Mutating a minibinder against a Lysobacter acyltransferase

The target is an RTX toxin-activating lysine-acyltransferase from Lysobacter.

Target sequence: MIAIIEEPRSLSADFLKEIGAVAFVMARHERHRDRPVHALPSRIAPAAMARQIRVFYTAQSMPVGYLTWAWLNPQAERRWIEQPDAPLHPSEWTDGDALWLIDFVTLPGLERRLLNHAKDSLFADQPSIKALHRGADGAARKVSNWRRRGGAWRVADPHWHSARG

Starting binder sequence: SLIFLFMQFLFVKKQFARISGDSKDPEERRRKRKRMKRLAKNVREIIKDLKELARESEDEEERRAAIALLILAAKLLAEMMKRI

The predicted pose of the binder on its target:
Amino acid sequence: MIAIIEEPRSLSADFLKEIGAVAFVMARHERHRDRPVHALPSRIAPAAMARQIRVFYTAQSMPVGYLTWAWLNPQAERRWIEQPDAPLHPSEWTDGDALWLIDFVTLPGLERRLLNHAKDSLFADQPSIKALHRGADGAARKVSNWRRRGGAWRVADPHWHSARG
Amino acid sequence: SLIFLFMQFLFVKKQFARISGDSKDPEERRRKRKRMKRLAKNVREIIKDLKELARESEDEEERRAAIALLILAAKLLAEMMKRI
Repeated sequence: MIAIIEEPRSLSADFLKEIGAVAFVMARHERHRDRPVHALPSRIAPAAMARQIRVFYTAQSMPVGYLTWAWLNPQAERRWIEQPDAPLHPSEWTDGDALWLIDFVTLPGLERRLLNHAKDSLFADQPSIKALHRGADGAARKVSNWRRRGGAWRVADPHWHSARG
Repeated sequence: SLIFLFMQFLFVKKQFARISGDSKDPEERRRKRKRMKRLAKNVREIIKDLKELARESEDEEERRAAIALLILAAKLLAEMMKRI
């Protein structure tokens, strides 16, 4: 019989609760449920260390989505677009001036609602937000650049759309 | 929790050290100042959470450690503000 450690003192309960909520949302998503478990320490944990993560909950404390973001410098931005499956180095989360949504995963039917909520709360004072859109094969298909003008978010000029990998 | 806050503090301290060098390029100095402001915001949030932990934790050792880390975070914030 292996000795049982009921609650390791070296781990943060708040950290594990946040990671667990992310894992729950991933597991419920049709595509993200097949992501490797190592995505949690390689992609999610660095965002949590930088305090650049938000989990969304119902009133009954059910996690229904999460969002991570990074401030990319030009080198990291290019690599993110070209190799979206490679994790960012921990320092790359904070190194630059371009605000990017990195992961945005929700339960079905909540994408628009939660994204609009985040844009108007977390990012209400930001002039622009970028995001990478992936095709079914996981490759980058398009880069969106939303800019805030007159209290509304608008997609920038279409030349930002040519991020075919 | 205190360990998570400590790890977040160490992360921010490391990023502060990475951007503290002087730059002769005015545009680079402006970009570094913007990054420093974001890091300072993180430190203020860590300080807020540490104050809550110091007031509300039932573990005396945890409360004392939170206060000790608060002192370090306040010192780091003061150094950051010199560069903003």

Every structure and effect on binding below is a computed prediction, and none has been measured.

Problem 1. What does Q8→F, in the binder's first helix, do to predicted affinity for the target?

Solution. It lowers it sharply, so the starting design remains the baseline. Binder Q8 hydrogen-bonds to the backbone of target A48 and to target R51, while resting against M49 and R51. With phenylalanine, the binder cannot be placed reliably. The ring is bulkier and lacks glutamine's amide, so it probably suits this polar spot poorly.

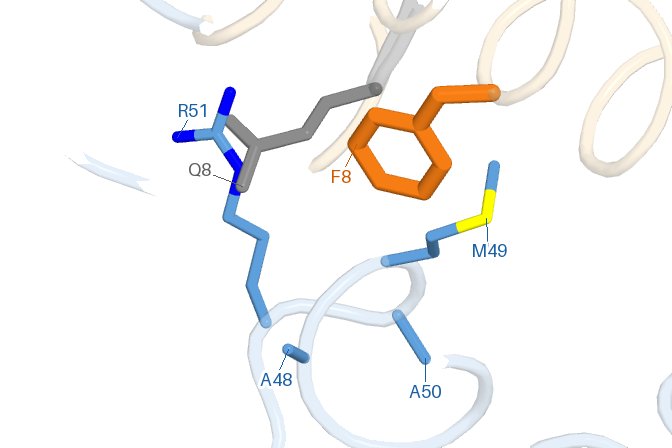
Q8→F near target A48, M49 and R51, with the old side chain gray, the new one orange and the target's residues blue. The close-ups each come from a single predicted structure, whose polar contacts are dashed; some don't hold up in repeat predictions, and the text doesn't count them.

Problem 2. How would you characterise the impact of F4→Y, in the binder's first helix, on the bound state?

Solution. The bound state is predicted to be stabilised, and this becomes the baseline. Binder F4 lies against target F15, A48 and M49. Tyrosine keeps those contacts, reaches target D14 and hydrogen-bonds to target E18. The gain plausibly comes from adding a hydroxyl beside an acidic group while keeping the ring. Elsewhere, binder R35 gains a salt bridge to target D95.

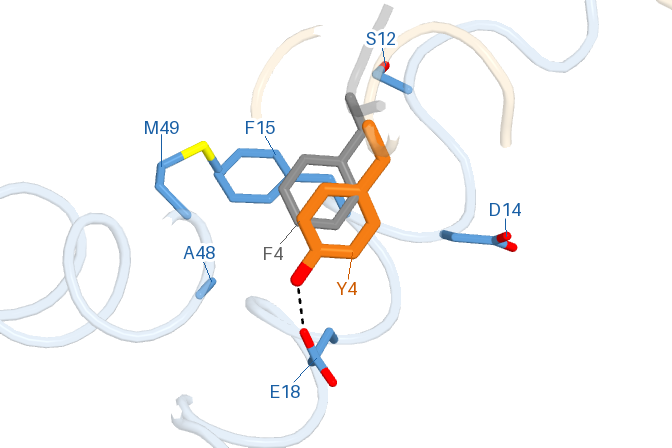
F4→Y among target D14, F15, E18, A48 and M49.

Problem 3. Does F11→A/K34→R/N42→H hurt or help the binder's predicted binding?

Solution. It hurts badly, and the baseline stands. Binder F11, in the first helix, nestles among target M49, A50, P90 and T94, and alanine loses them all. In the binder's second helix, neither residue at 34 holds a contact, and H42 keeps the hydrogen bond to the target's A50 backbone but leaves R51. Binder Y4 also loses target D14, E18 and A48. Removing the F11 ring is a likely cause, though it is not tested alone.

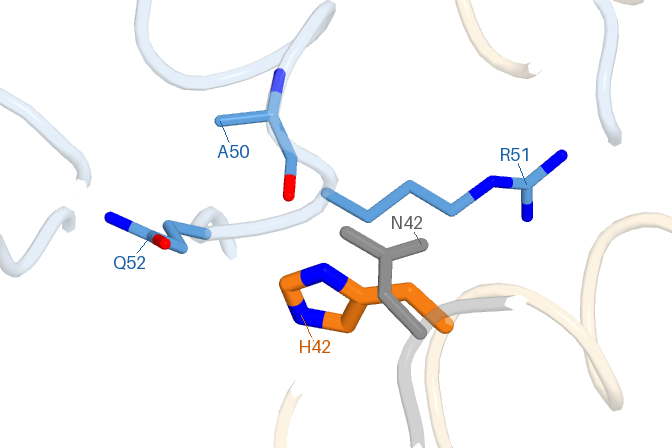
N42→H beside target A50, R51 and Q52.

Problem 4. What does R38→P, in the binder's second helix, do to predicted affinity?

Solution. It lowers it greatly, leaving the baseline as it is. Binder R38 lies against target W71 and hydrogen-bonds to the backbone of target T94 and G96. The proline variant has no dependable bound position. Proline can neither donate those bonds nor reach as far, and it tends to disrupt helices, so lost contacts and a distorted helix may both matter.

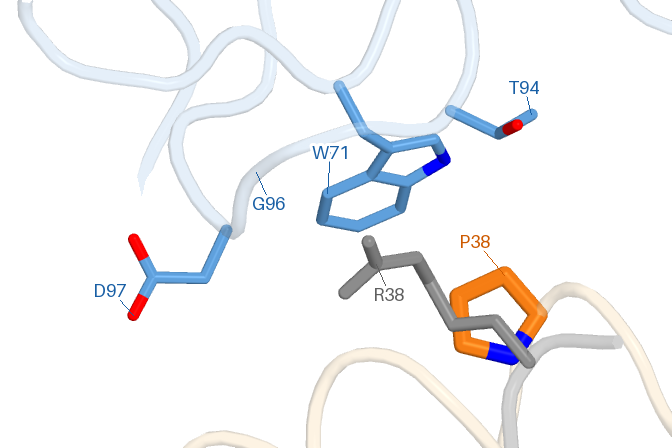
R38→P near target W71, T94, G96 and D97.

Problem 5. How does the binder mutation set M7→I/R18→E/K34→N affect the bound state?

Solution. The modelled bound state is strongly destabilised, and the set is dropped. In the binder's first helix, I7 keeps methionine's contact with target M49 and adds S10 and L11, while in the second, N34 gains a hydrogen bond to target D97. However, binder R18 had a hydrogen bond to target S91 and a salt bridge to D95, and glutamate keeps neither. Binder Y4, Q8 and F11 also shed some packing. Placing a negative charge near target D95 may outweigh the new contacts.

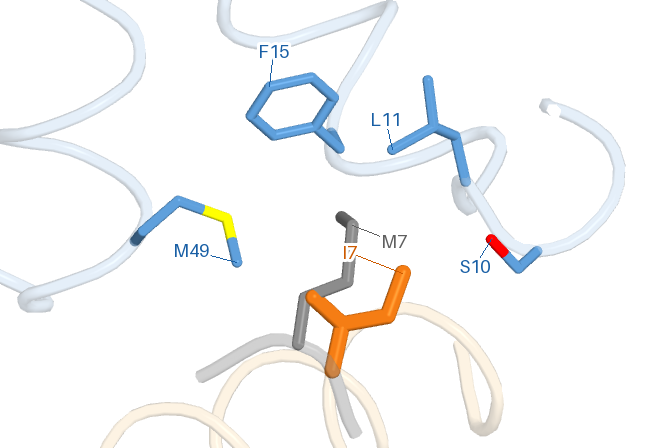
M7→I beside target S10, L11, F15 and M49.

Problem 6. Say whether M7→Y/R31→F/N42→G hurts or helps predicted binding.

Solution. It hurts considerably, so the baseline is unchanged. Binder M7 sits against target M49, whereas tyrosine only grazes M49 and S10. In the binder's second helix, F31 keeps arginine's contact with target D97 and adds G96. Binder G42 loses the bond to the target's A50 backbone and merely brushes R51. Poorer packing at 7 and glycine's weak helix preference could each contribute, but this round cannot separate them.

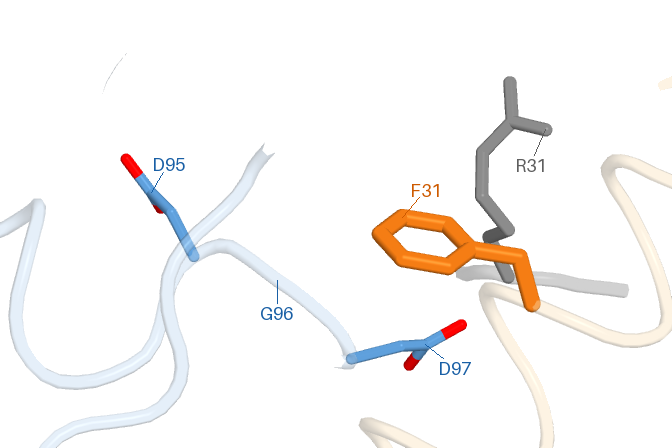
R31→F beside target D95, G96 and D97.

Problem 7. What does S1→N/Q8→T/N42→E do to the binder's predicted affinity?

Solution. It lowers it steeply, and nothing is carried forward. In the baseline, the binder's terminal S1 only skims target residues L11 to D14, while binder Q8 and N42 bond to the backbone of target A48 and A50, respectively. The variant cannot be positioned with confidence. Threonine is polar but may be too short to replace glutamine, and glutamate cannot donate a hydrogen bond as asparagine can. Either could contribute.

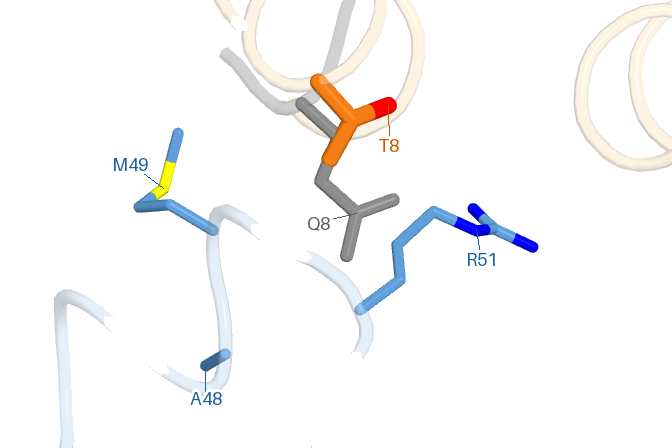
Q8→T near target A48, M49 and R51.

Problem 8. How would you characterise the impact of R31→S/N42→S/R83→F on the bound state?

Solution. The predicted bound state is essentially unaltered, and the baseline is kept. Binder S31 hydrogen-bonds to target D97, where arginine simply rested against it. Binder S42 gives up its bond to the target's A50 backbone and only lightly meets A50 and R51. Position 83, in the binder's third helix, has no lasting target contact either way. A gain may offset a loss here, or both may be minor, but the N42 bond appears not to be essential.

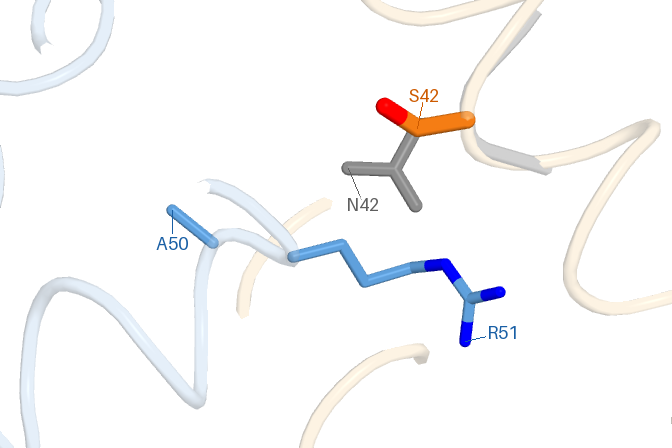
N42→S beside target A50 and R51.

Problem 9. Does Y4→K/P26→E/N42→T hurt or help predicted binding?

Solution. It hurts, and the baseline stays. Binder K4 forms a salt bridge with target E18 and still meets F15, but loses tyrosine's contacts with D14, A48 and M49. Binder T42 stays against target R51 without bonding to A50. Position 26, in the binder's second helix, holds no target contact before or after. Since round 8 tolerates losing the A50 bond, the missing ring is the likelier cause.

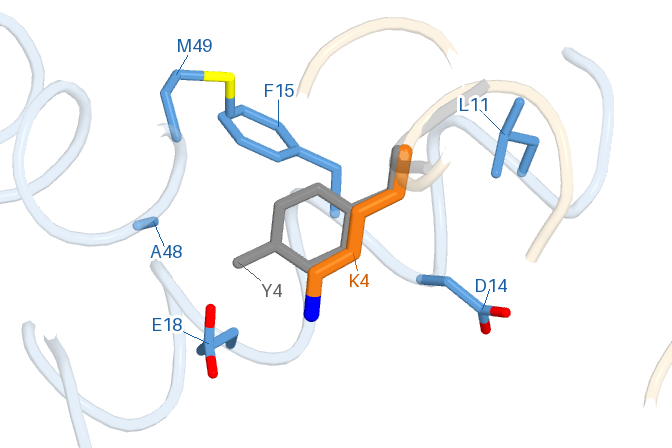
Y4→K among target D14, F15, E18, A48 and M49.

Problem 10. What does I3→W/K34→G/R35→Q do to predicted affinity?

Solution. It raises it, and all three mutations join Y4 in a new baseline. Binder I3, in the first helix, has no stable target contact, but tryptophan spreads over target L11, S12, F15 and M49. Binder Q35 loses arginine's salt bridge to target D95, stays against that residue, and shifts its hydrogen bond from the D95 backbone to that of T94. Neither residue at binder position 34 engages the target. Elsewhere, binder S1 gains a bond to target D14 and binder F11 leaves target P90. Covering more nonpolar surface with tryptophan is an appealing explanation, although its share is not isolated.

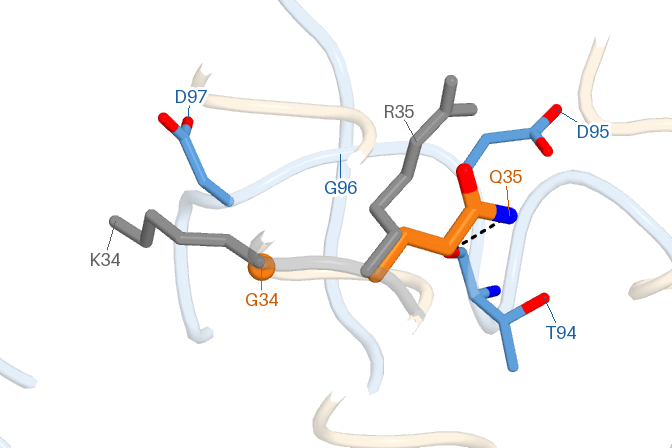
R35→Q/K34→G near target T94, D95, G96 and D97.

Problem 11. How does Q8→L/R38→S/E62→Q affect the bound state?

Solution. The computed bound state is severely destabilised, so the round 10 baseline stands. No trustworthy placement emerges. Leucine cannot make binder Q8's hydrogen bonds to target A48 and R51, and serine is probably too short to reach target W71 and G96 as binder R38 does. E62, in the binder's third helix, only brushes target L11, so suspicion falls mainly on the other two mutations.

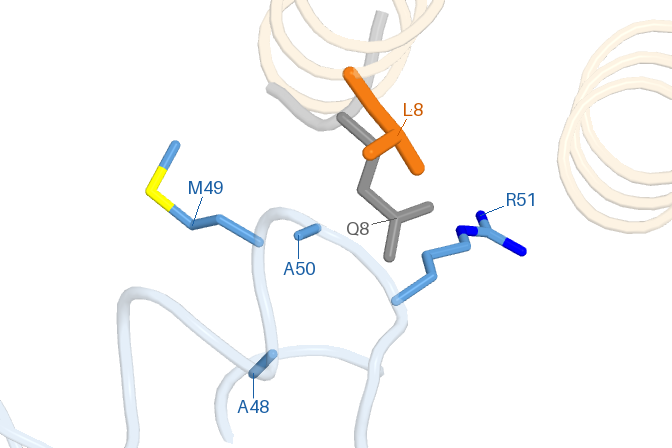
Q8→L near target A48, M49, A50 and R51.

Problem 12. Say whether S1→G/G34→R/E45→G hurts or helps predicted binding.

Solution. It helps, and all three enter the baseline. Binder G1 keeps a backbone hydrogen bond to target D14 but gives up serine's other contacts with D14 and L11. Binder R34 forms a salt bridge with target D97, as binder R38 now does too. G45, in the binder's second helix, loses glutamate's salt bridge to target R51. Binder F11 regains target P90, and binder Q35 adds a bond to the target's D95 backbone. Better charge pairing at D97 may explain the gain. Yet R34 holds no contact in round 3, so its role seems to depend on its surroundings.

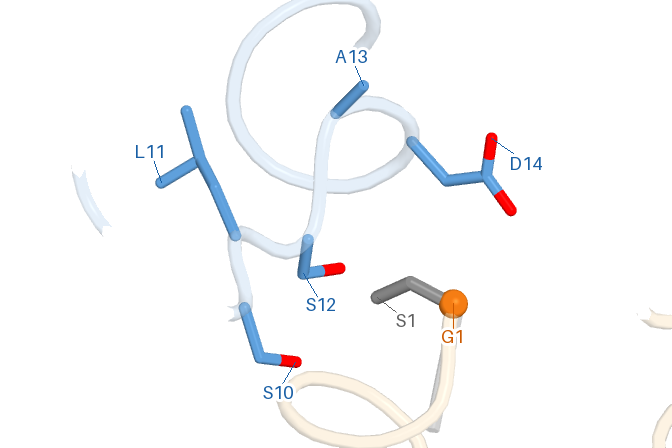
S1→G beside target L11, S12, A13 and D14.

Problem 13. What does Y4→K alone do to the binder's predicted affinity?

Solution. It lowers it, so tyrosine stays. Binder K4 still meets target D14 and F15 and replaces the hydrogen bond to E18 with a salt bridge, but it loses A48. With the mutation now isolated, the result supports the reading of round 9: a flexible, charged chain seems to fill this partly nonpolar site less well than a ring.

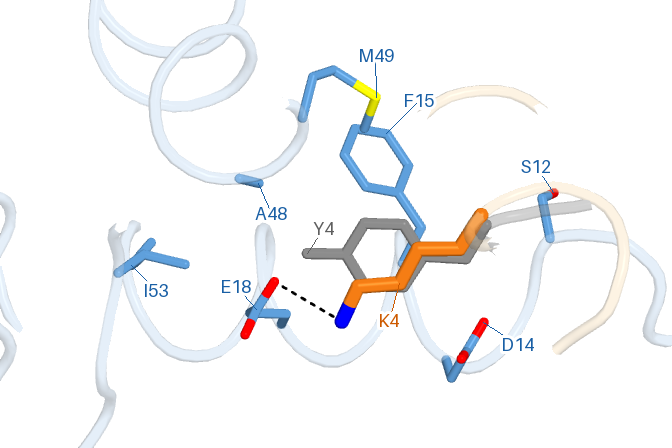
Y4→K near target D14, F15, E18 and A48.

Problem 14. How would you characterise the impact of Y4→K/Q8→Y/R38→Q on the bound state?

Solution. The bound state is predicted to be greatly destabilised, and the baseline holds. The binder's position becomes too uncertain to assign contacts. Besides removing the Y4 ring, the set replaces binder Q8's amide beside target A48 and R51 with a bulky ring, and removes the charge that binder R38 pairs with target D97. The drop exceeds that of Y4→K alone, implicating position 8, position 38 or both.

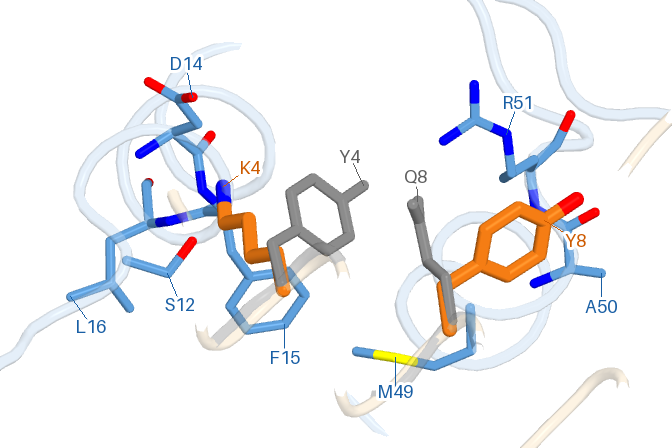
Y4→K/Q8→Y laid onto the baseline's pose, near target D14, F15, M49 and R51.

Problem 15. Does R34→E/R38→L/N42→D hurt or help predicted binding?

Solution. It hurts greatly, and the set is discarded. Again, no reliable bound arrangement is found. Binder R34 and R38 both pair with target D97, where glutamate would be expected to repel and leucine offers no charge. Aspartate at binder position 42 also lacks the donor that asparagine presents to the target's A50 backbone. The loss cannot be pinned on any one mutation.

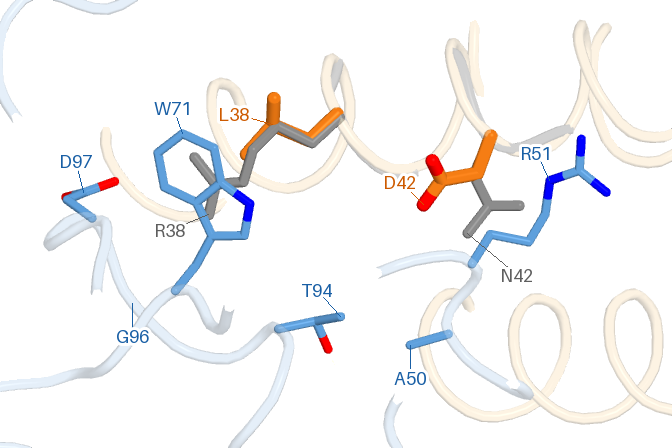
R38→L/N42→D laid onto the baseline's pose, near target A50, R51, W71, G96 and D97.

The best design is the round 12 baseline, which carries S1→G/I3→W/F4→Y/K34→R/R35→Q/E45→G. It is predicted to bind far better than the starting design, with a confidently modelled interface.

Final binder sequence: GLWYLFMQFLFVKKQFARISGDSKDPEERRRKRRQMKRLAKNVRGIIKDLKELARESEDEEERRAAIALLILAAKLLAEMMKRI

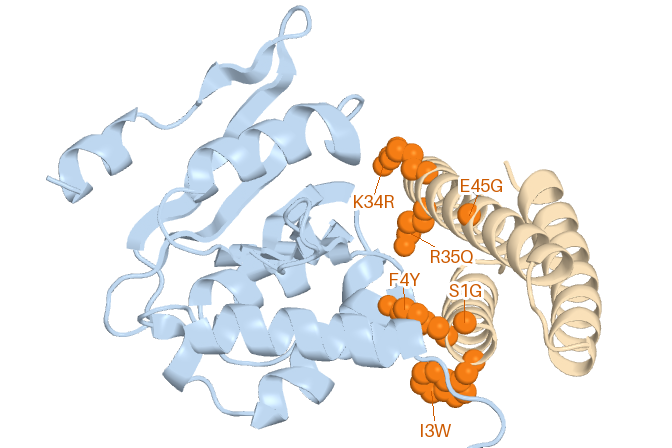
The final complex, with the target pale blue, the binder pale orange and the side chains that differ from the start shown as orange spheres.

On the binder's first helix, the predictions favor aromatic side chains: tryptophan at 3 over target F15 and M49, tyrosine at 4 reaching target E18, and phenylalanine at 11 among target M49, A50, P90 and T94. They also favor keeping methionine at 7 against target M49 and glutamine at 8 bonded to target A48 and R51. The support is clearest for positions 4 and 8, which are tested alone.

Toward the target's acidic D95 and D97, the predictions favor binder arginines at 18, 34 and 38, with glutamine serving at 35 to bond to the target's backbone. Binder N42, I46 and D49 meet target R51, although serine is tolerated at 42 in one combination and the other two are untested. The predictions argue against lysine at binder position 4, a small residue at 11, acidic residues at 18, 34 or 42, and above all replacing Q8 or R38, since every variant that does so loses a reliable bound position.